# A minibinder at the surface of phosphohistidine phosphatase

We begin with a helical minibinder of 64 residues, modelled against phosphohistidine phosphatase with its C-terminal tail tucked into a patch rich in arginine. Every structure and binding effect described here came from computation, and none from measurement.

The target sequence: MTQQRRLIVLRHAKADWPDVPDELRPLAERGRADAAAAGRWLAAHGLVPDRVLCSTAVRTRQTWELAEPALGGAPELVLEPRAYKGEVDELIGLVRALPPMVRTAMLVGHRPEVQELVLALAGERESEPLERLREKFATAGIAVLDVPGEWSQLVPGSVELTEYAVPRG

The starting binder: HLSPSQREMLAELARVVRAYHRGKIKTYNELLKELARVVGMSVEEMQKDEFLREAFEEIKDYYD

A model of the two together, with the target as the first chain:
Amino acid sequence: MTQQRRLIVLRHAKADWPDVPDELRPLAERGRADAAAAGRWLAAHGLVPDRVLCSTAVRTRQTWELAEPALGGAPELVLEPRAYKGEVDELIGLVRALPPMVRTAMLVGHRPEVQELVLALAGERESEPLERLREKFATAGIAVLDVPGEWSQLVPGSVELTEYAVPRG
Amino acid sequence: HLSPSQREMLAELARVVRAYHRGKIKTYNELLKELARVVGMSVEEMQKDEFLREAFEEIKDYYD
């Protein structure tokens, strides 16, 4: 039997809007507090990734950096340019390419692309978390997906969204 | 309840924010200028309008 795998999808926390290129926009002060709260929520729920795919944007990197201290693991962090502006098919491809030994992966990305990803993976299967996520994937929001098989065999519509949380600091 | 002209304006504002999100508009100041052009105001007037501020916050949140 294949072992259970988990995908955590984290949208970056609230970002500031200084006059810099979009990729360089930092978190706003409220976003920094929320990113830390996301880390505490993950730790409290035993959701410690062993691999993190993080968009190259400063706001996604800072979100992970502020969440990480609450977590007790030492995940491999991969800065992934295709997570910055990749479409849903590209994001699915990144998840499918995860090594078989990875049990819990995190993707840190942007709206609408990560919202579209979760909706595509979960399909039409209605649930309270899915209804909330469809309405809005909030900044620093966390979607937890149970992946039924190997990463390389990931099929849209076959994944269960088990939680959607919006921790606040 | 939005009027048809308000819906059309919001759709154009969304296209501008999406263009910024996709990198076609390069800086935040350029984004502000394009949004101001769509609504027919100066940037300063636009930023004081309560309806537009709320609309921009929702649209920017969607594309971020």
């Amino acid at each position: 039997m294949t072992q259970q795998r988990r995908l955590i999808v984290l949208r970056h926390a609230k970002a500031d809007w200084p006059d810099v290129p979009d990729e360089l926009r930092p978190l706003a002060e409220r976003g920094r507090a929320d990113a830390a709260a996301a880390g505490r929520w993950l730790a409290a729920h035993g959701l410690v990734p062993d691999r993190v795919l993080c968009s190259t944007a400063v706001r996604t990197r800072q979100t992970w950096e502020l969440a990480e201290p609450a977590l007790g693991g030492a995940p491999e962090l991969v800065l992934e340019p295709r997570a910055y502006k990749g479409e849903v098919d590209e994001l699915i491809g990144l998840v499918r390419a995860l090594p078989p030994m990875v049990r819990t992966a995190m993707l840190v990305g942007h709206r609408p692309e990560v919202q579209e990803l979760v909706l595509a993976l979960a399909g039409e299967r209605e649930s309270e978390p899915l209804e909330r996520l469809r309405e809005k994937f909030a900044t620093a929001g966390i979607a937890v997906l149970d992946v039924p098989g190997e990463w390389s065999q990931l099929v849209p519509g076959s994944v269960e969204l088990t939680e959607y949380a919006v921790p606040r600091g | 309840h939005l009027s048809p002209s308000q819906r059309e304006m919001l759709a154009e504002l969304a296209r501008v924010v999406r263009a910024y999100h996709r990198g076609k508009i390069k800086t935040y100041n350029e984004l502000l200028k394009e949004l101001a052009r769509v609504v027919g105001m100066s940037v300063e007037e636009m930023q004081k309008d309560e309806f537009l501020r709320e609309a921009f916050e929702e649209i920017k949140d969607y594309y971020d």

The binder's last residue, Asp64, formed salt bridges with the target's Arg25 and Arg59, while its backbone hydrogen-bonded to Arg11, His12 and Arg111. Just before it, binder Asp61 paired with target Arg11 and Arg111, and binder Tyr62 and Tyr63 leaned on target Pro112.

From helix 1, the binder's His21 and Arg22 reached the target's Lys85 and Glu113, with Arg22 also meeting Glu87. The binder engaged a target loop as well, where Trp17 lay against binder Tyr20, Tyr28 and Lys60, and Asp19 hydrogen-bonded with binder Tyr28 and Asn29.

Each candidate was made from the best design so far, which we will call the parent, and was compared with it.

## The tail and helix 1

The first candidate put glutamate in place of the binder's Asp64, and predicted binding was far weaker. Glutamate kept the backbone hydrogen bonds and the salt bridge to target Arg25, but lost the bridge to Arg59. It also escaped the nearby negative charge of target Asp22, evidently too little compensation. Since these acids differ by only a methylene group, the likely lesson is that the site was sensitive to where the charge sat.

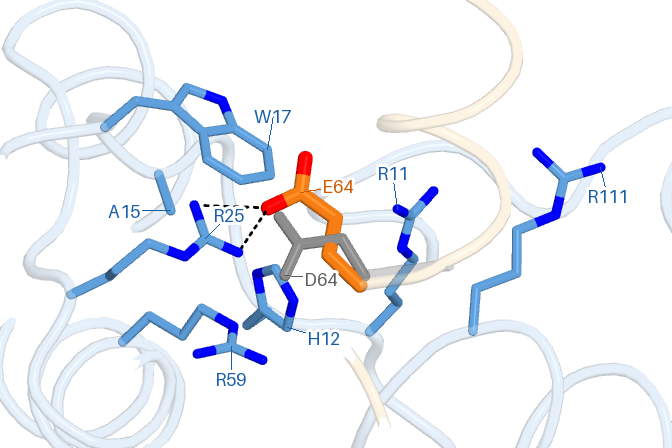
Glutamate (orange) in place of Asp64 (gray), with target residues in blue, including Arg11, His12, Arg25 and Arg59. In every panel, a dashed line is a polar contact in that particular model; only those that persist from model to model count as bonds in the text.

With phenylalanine in place of Tyr20, on binder helix 1, the ranking hardly moved. Either ring rested against the target's Trp17 and Asp22, so the hydroxyl seemed to add little in this setting. The parent kept its tyrosine.

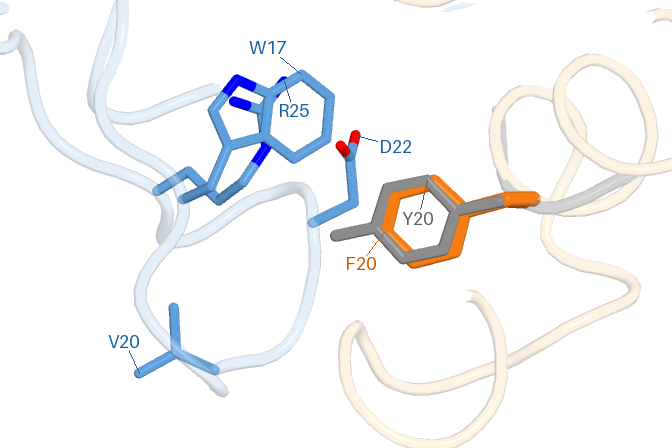
Phenylalanine in place of Tyr20, beside target Trp17, Val20, Asp22 and Arg25.

Next door, tyrosine in place of His21 was predicted to bind better. Histidine had hydrogen-bonded through its side chain to the target's Lys85 and Glu113. Tyrosine gave up the side-chain bond to Lys85, but kept the backbone bond to it and the bond to Glu113, and extended its packing from Lys85 to His110 and Glu113. Elsewhere, binder Tyr20 gained a hydrogen bond to the backbone of target Val20 and contact with Arg25, and binder Asp64 added a hydrogen bond to target His12. The larger ring may have filled the space better and settled its neighbours. This candidate became the parent.

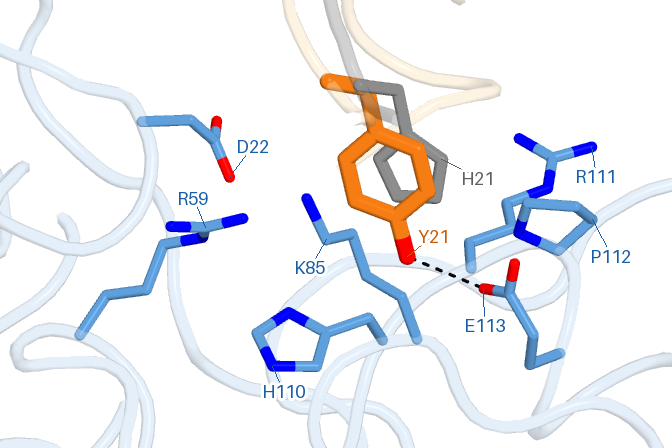
Tyrosine in place of His21, near target Lys85, His110 and Glu113.

## Helix 4, helix 2 and the tail

Tyrosine in place of Lys60, on binder helix 4, ranked far lower. Old and new side chains both lay against target Trp17, but further along the chain, binder Asp64 lost its backbone hydrogen bond to target Arg11 and its side-chain bond to His12. Pairing a ring with tryptophan is often good chemistry, yet this particular substitution appears to have disturbed the seating of the tail.

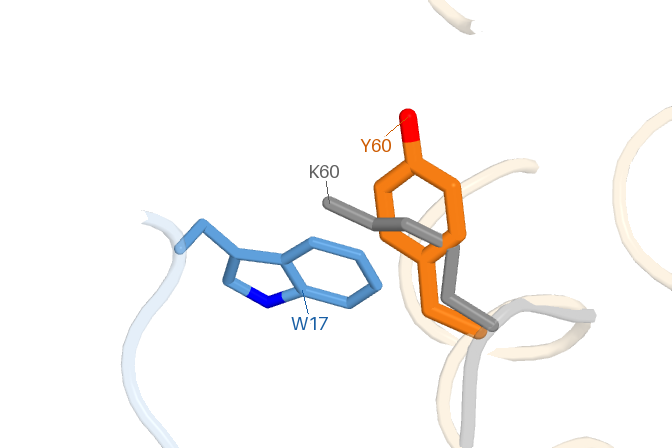
Tyrosine in place of Lys60, next to target Trp17.

Lysine in place of Arg37, on binder helix 2, made no real difference to predicted binding. Neither residue held a lasting contact with the target, and the positive charge was conserved. The salt bridge from binder Arg22 to target Glu87 dropped out at no evident cost. The substitution was not kept.

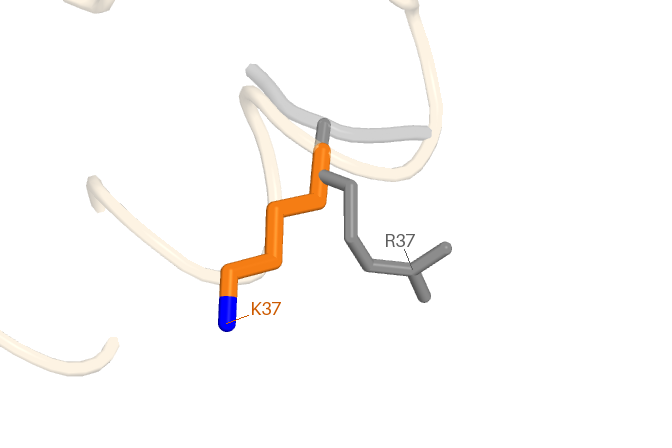
Lysine in place of Arg37, with no target residue close enough to draw.

Back at the tail, glutamine in place of Asp64 was computed to be strongly unfavorable. This candidate could not be placed on the target with confidence, so there were no new contacts to inspect. A neutral amide cannot make aspartate's salt bridges to target Arg25 and Arg59, and glutamine has the same extra length as glutamate. Together, the results suggested a need for a short, acidic side chain.

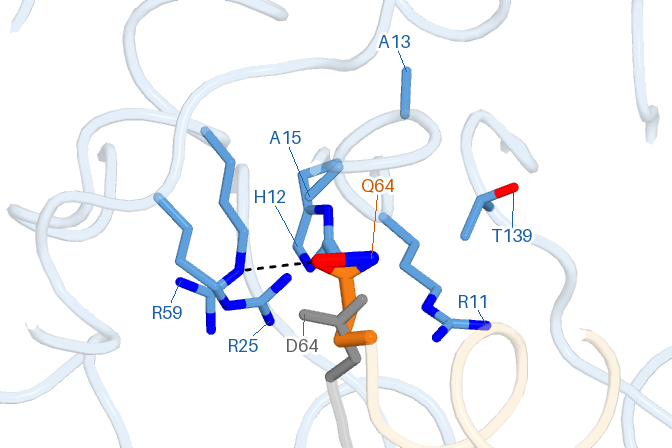
Glutamine in place of Asp64, shown with target Arg11, His12, Arg25 and Arg59.

## Around the target's Trp17 loop

Phenylalanine in place of the binder's Tyr21 ranked about level with the parent. The contacts nevertheless changed a good deal: the ring left target Lys85, His110 and Glu113, losing its hydrogen bonds, and settled against Trp17 and Asp22. Binder Arg22 also stopped resting on target Lys85. Perhaps the new packing made up for the old interactions. Tyr21 stayed in the parent.

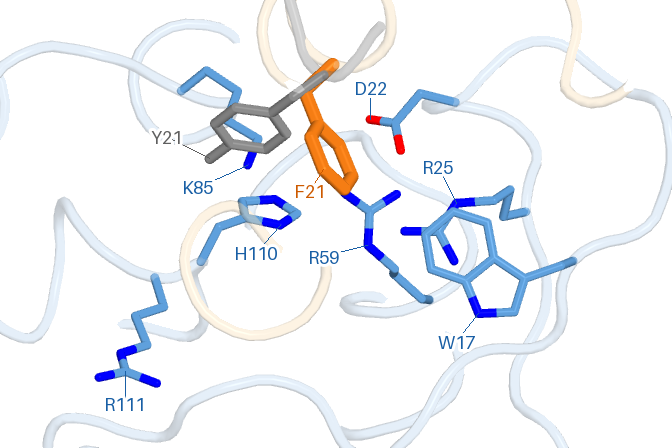
Phenylalanine in place of Tyr21, with target Trp17, Asp22, Lys85 and His110.

Asparagine in place of Thr27, in the loop leading into binder helix 2, was computed to be neutral. Threonine had hydrogen-bonded to target Asp19, whereas asparagine simply lay against Asp19 and Val20. It looked like an even trade between small polar residues, and threonine remained.

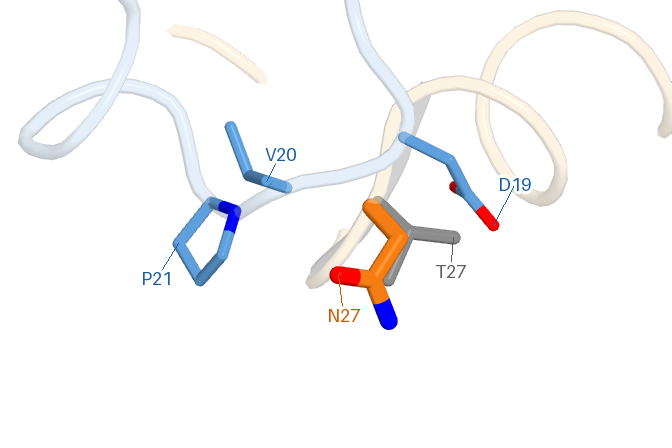
Asparagine in place of Thr27, alongside target Asp19, Val20 and Pro21.

A candidate with arginine in place of Tyr28, on binder helix 2, underperformed in silico. Arginine still touched target Trp17, as binder Leu31 now did too, but the backbone hydrogen bond to target Asp19 gave way to simple packing. Helix 1 also lost contacts: binder Tyr20 let go of target Val20 and Arg25, and binder Arg22 no longer lay against target Lys85. A flexible, charged chain was probably a poorer brace for this loop than a flat ring.

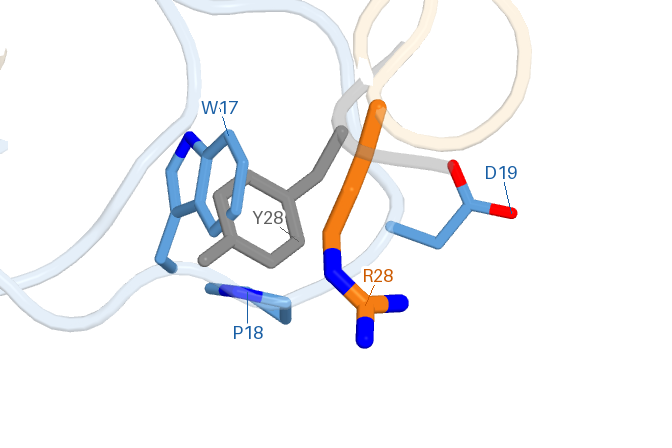
Arginine in place of Tyr28, facing target Trp17, Pro18 and Asp19.

With leucine in place of Lys26, in the binder's loop, predicted binding was weaker. Lysine had only grazed the target's Val20 and Pro21, and leucine brushed those residues and Asp22 just as lightly. Meanwhile, binder Tyr21 lost its packing against target Lys85. A greasy side chain may have been ill suited to the edge of the interface, though such faint contacts do not fully explain the loss.

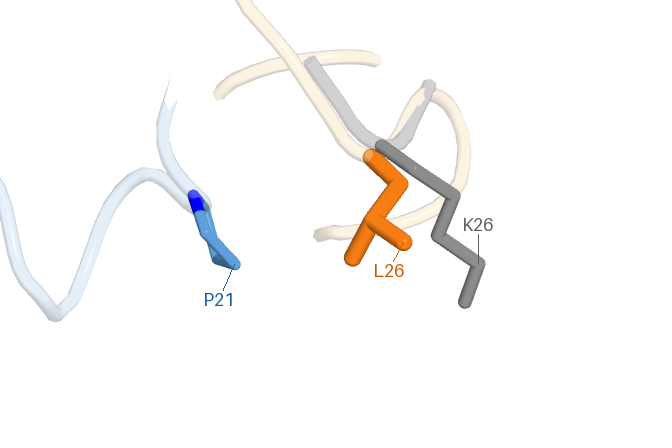
Leucine in place of Lys26, near target Pro21.

Histidine in place of the binder's Tyr20 ranked lower. In this parent, tyrosine spanned the target's Trp17, Asp22 and Arg25 and hydrogen-bonded to the backbone of Val20. Histidine retained only the contact with Trp17, and binder Arg22 lost its packing against target Lys85. Recall that phenylalanine had been tolerated earlier, which points to histidine's smaller, more polar ring as a likelier cause than the missing hydroxyl.

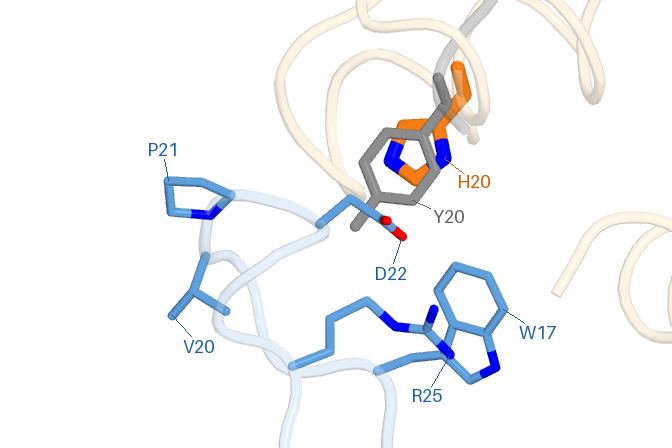
Histidine in place of Tyr20, among target Trp17, Val20, Asp22 and Arg25.

## Helix 4, helix 1 and the loop before helix 2

Leucine in place of Phe56, on binder helix 4, outperformed the parent in silico. Neither side chain was in steady contact with the target. Elsewhere, binder Tyr20 gained packing against target Pro21, while binder Arg22 lost its salt bridge to target Glu87. A smaller hydrophobic residue might have let the binder's helices settle differently, but the contacts leave the cause uncertain. Leu56 was carried forward, joining Tyr21 in the new parent.

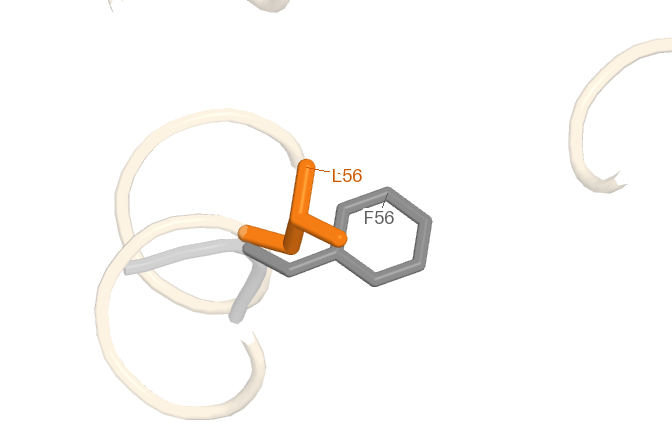
Leucine in place of Phe56, with no target residue near enough to show.

Asparagine in place of the binder's Tyr20 was predicted to bind far worse. Tyrosine had by now covered target Trp17, Pro21, Asp22 and Arg25, whereas the asparagine candidate yielded no reliable bound arrangement. A short amide presumably could not supply that surface. Although the parents differed, the trend was consistent: the further this position moved from a large aromatic ring, the lower it ranked.

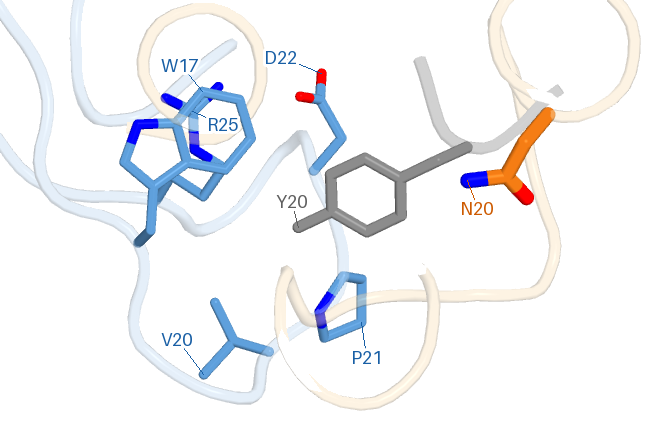
Asparagine in place of Tyr20, laid onto the parent's pose beside target Trp17, Val20, Pro21, Asp22 and Arg25.

Glutamine in place of Ala55, on binder helix 4, left predicted binding essentially unchanged. Neither residue engaged the target in any sustained way, and both are comfortable in helices, which may be why the extra length mattered so little. Alanine stayed.

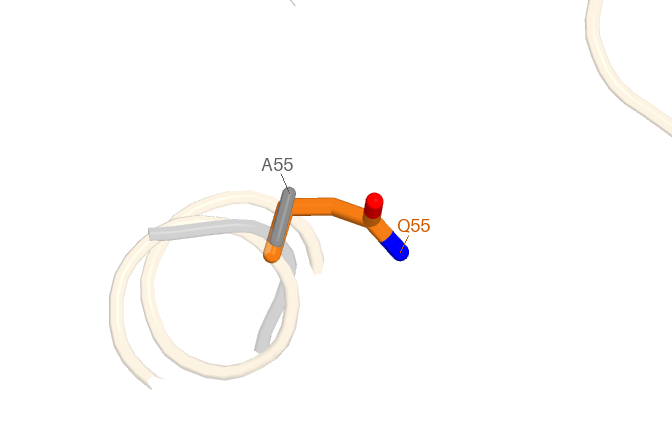
Glutamine in place of Ala55, with no target residue within drawing distance.

Serine in place of the binder's Lys26 ranked about the same as the parent. Like lysine, it only skimmed target Val20 and Pro21. This helps us read the leucine result: serine also removed the positive charge, so the earlier penalty more likely came from leucine's branched, hydrophobic side chain. The parent retained lysine.

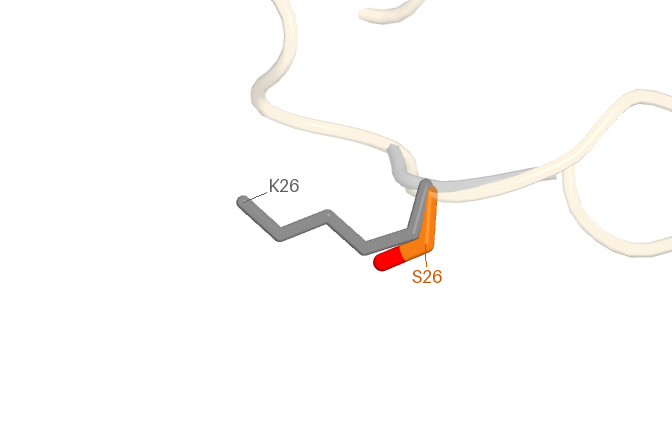
Serine in place of Lys26, with no target residue close enough to appear.

## The surfaces around target Glu113 and Trp17

One candidate combined arginine in place of Tyr21 with phenylalanine in place of Lys60, and its predicted binding was stronger. On binder helix 1, tyrosine had lain against target Lys85, His110 and Glu113. Arginine kept the contact with His110, replaced the hydrogen bond to Glu113 with a salt bridge, and hydrogen-bonded to the backbones of target Tyr84 and Arg111. Its long reach and many hydrogen-bond donors plausibly suited those partners, despite the like charge of target Arg59 nearby. Binder Arg22 regained its salt bridge to target Glu87 while losing a backbone hydrogen bond to Lys85.

On helix 4, Phe60 rested on target Trp17, as lysine had. Why was this ring accepted when tyrosine had fared so poorly? The absent hydroxyl may have mattered, or Leu56 and Arg21 may have changed the setting or masked a cost. Neither substitution was tested alone, so neither can take the credit. Both passed into the new parent.

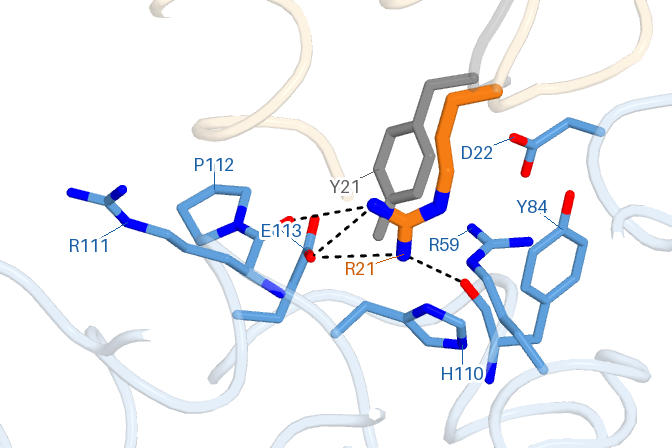
Arginine in place of Tyr21, among target Arg59, Tyr84, His110, Arg111 and Glu113.

Isoleucine in place of the binder's Tyr28 was computed to be unfavorable. It touched target Trp17 and Asp19 and kept the backbone hydrogen bond to Asp19, but the main-chain bond with Val20 disappeared. Binder Tyr20 came away from target Trp17, and binder Thr27 from target Asp19. A new salt bridge between binder Arg21 and target Asp22 did not make up the difference. As with arginine at this position, removing the ring seemed to loosen the wider hold on the loop.

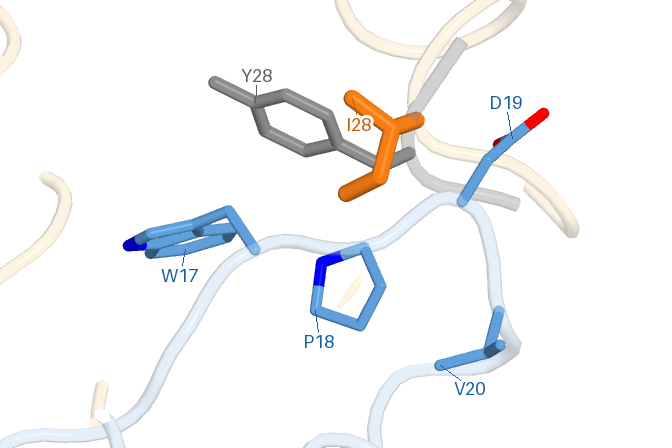
Isoleucine in place of Tyr28, beside target Trp17, Pro18, Asp19 and Val20.

## The whole interface

The best design carried arginine in place of His21, leucine in place of Phe56 and phenylalanine in place of Lys60. It ranked far higher than the start, and its interface was predicted with confidence.

Its sequence: HLSPSQREMLAELARVVRAYRRGKIKTYNELLKELARVVGMSVEEMQKDEFLREALEEIFDYYD

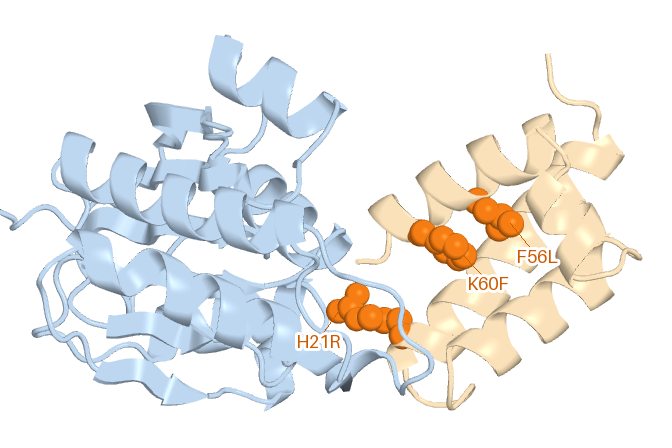
The whole final complex, with the target in pale blue, the binder in pale orange and the side chains that differ from the start as orange spheres.

So what did this target want from a binder? At the tail, the predictions favored aspartate at binder position 64, paired with target Arg25 and Arg59. Binder Asp61, Tyr62 and Tyr63 added salt bridges and packing nearby, though they were never varied.

Around target Trp17, the predictions favored large aromatic rings at binder positions 20 and 28, with the polar Thr27 and Asn29 holding target Asp19. Facing target Glu113, tyrosine at binder position 21 outranked histidine, and arginine ranked higher still when paired with phenylalanine at 60. Binder Arg18 and Arg22 supplied positive charge opposite target Glu87, and away from the contact surface, leucine was preferred to phenylalanine at binder position 56.

The predictions argued against a longer or neutral residue at 64, smaller polar residues at 20, loss of the ring at 28, leucine at 26, and tyrosine at 60 in the setting tested. Several of those substitutions kept a local contact while others slipped elsewhere, so each side chain is best judged by what happens across the whole modelled interface.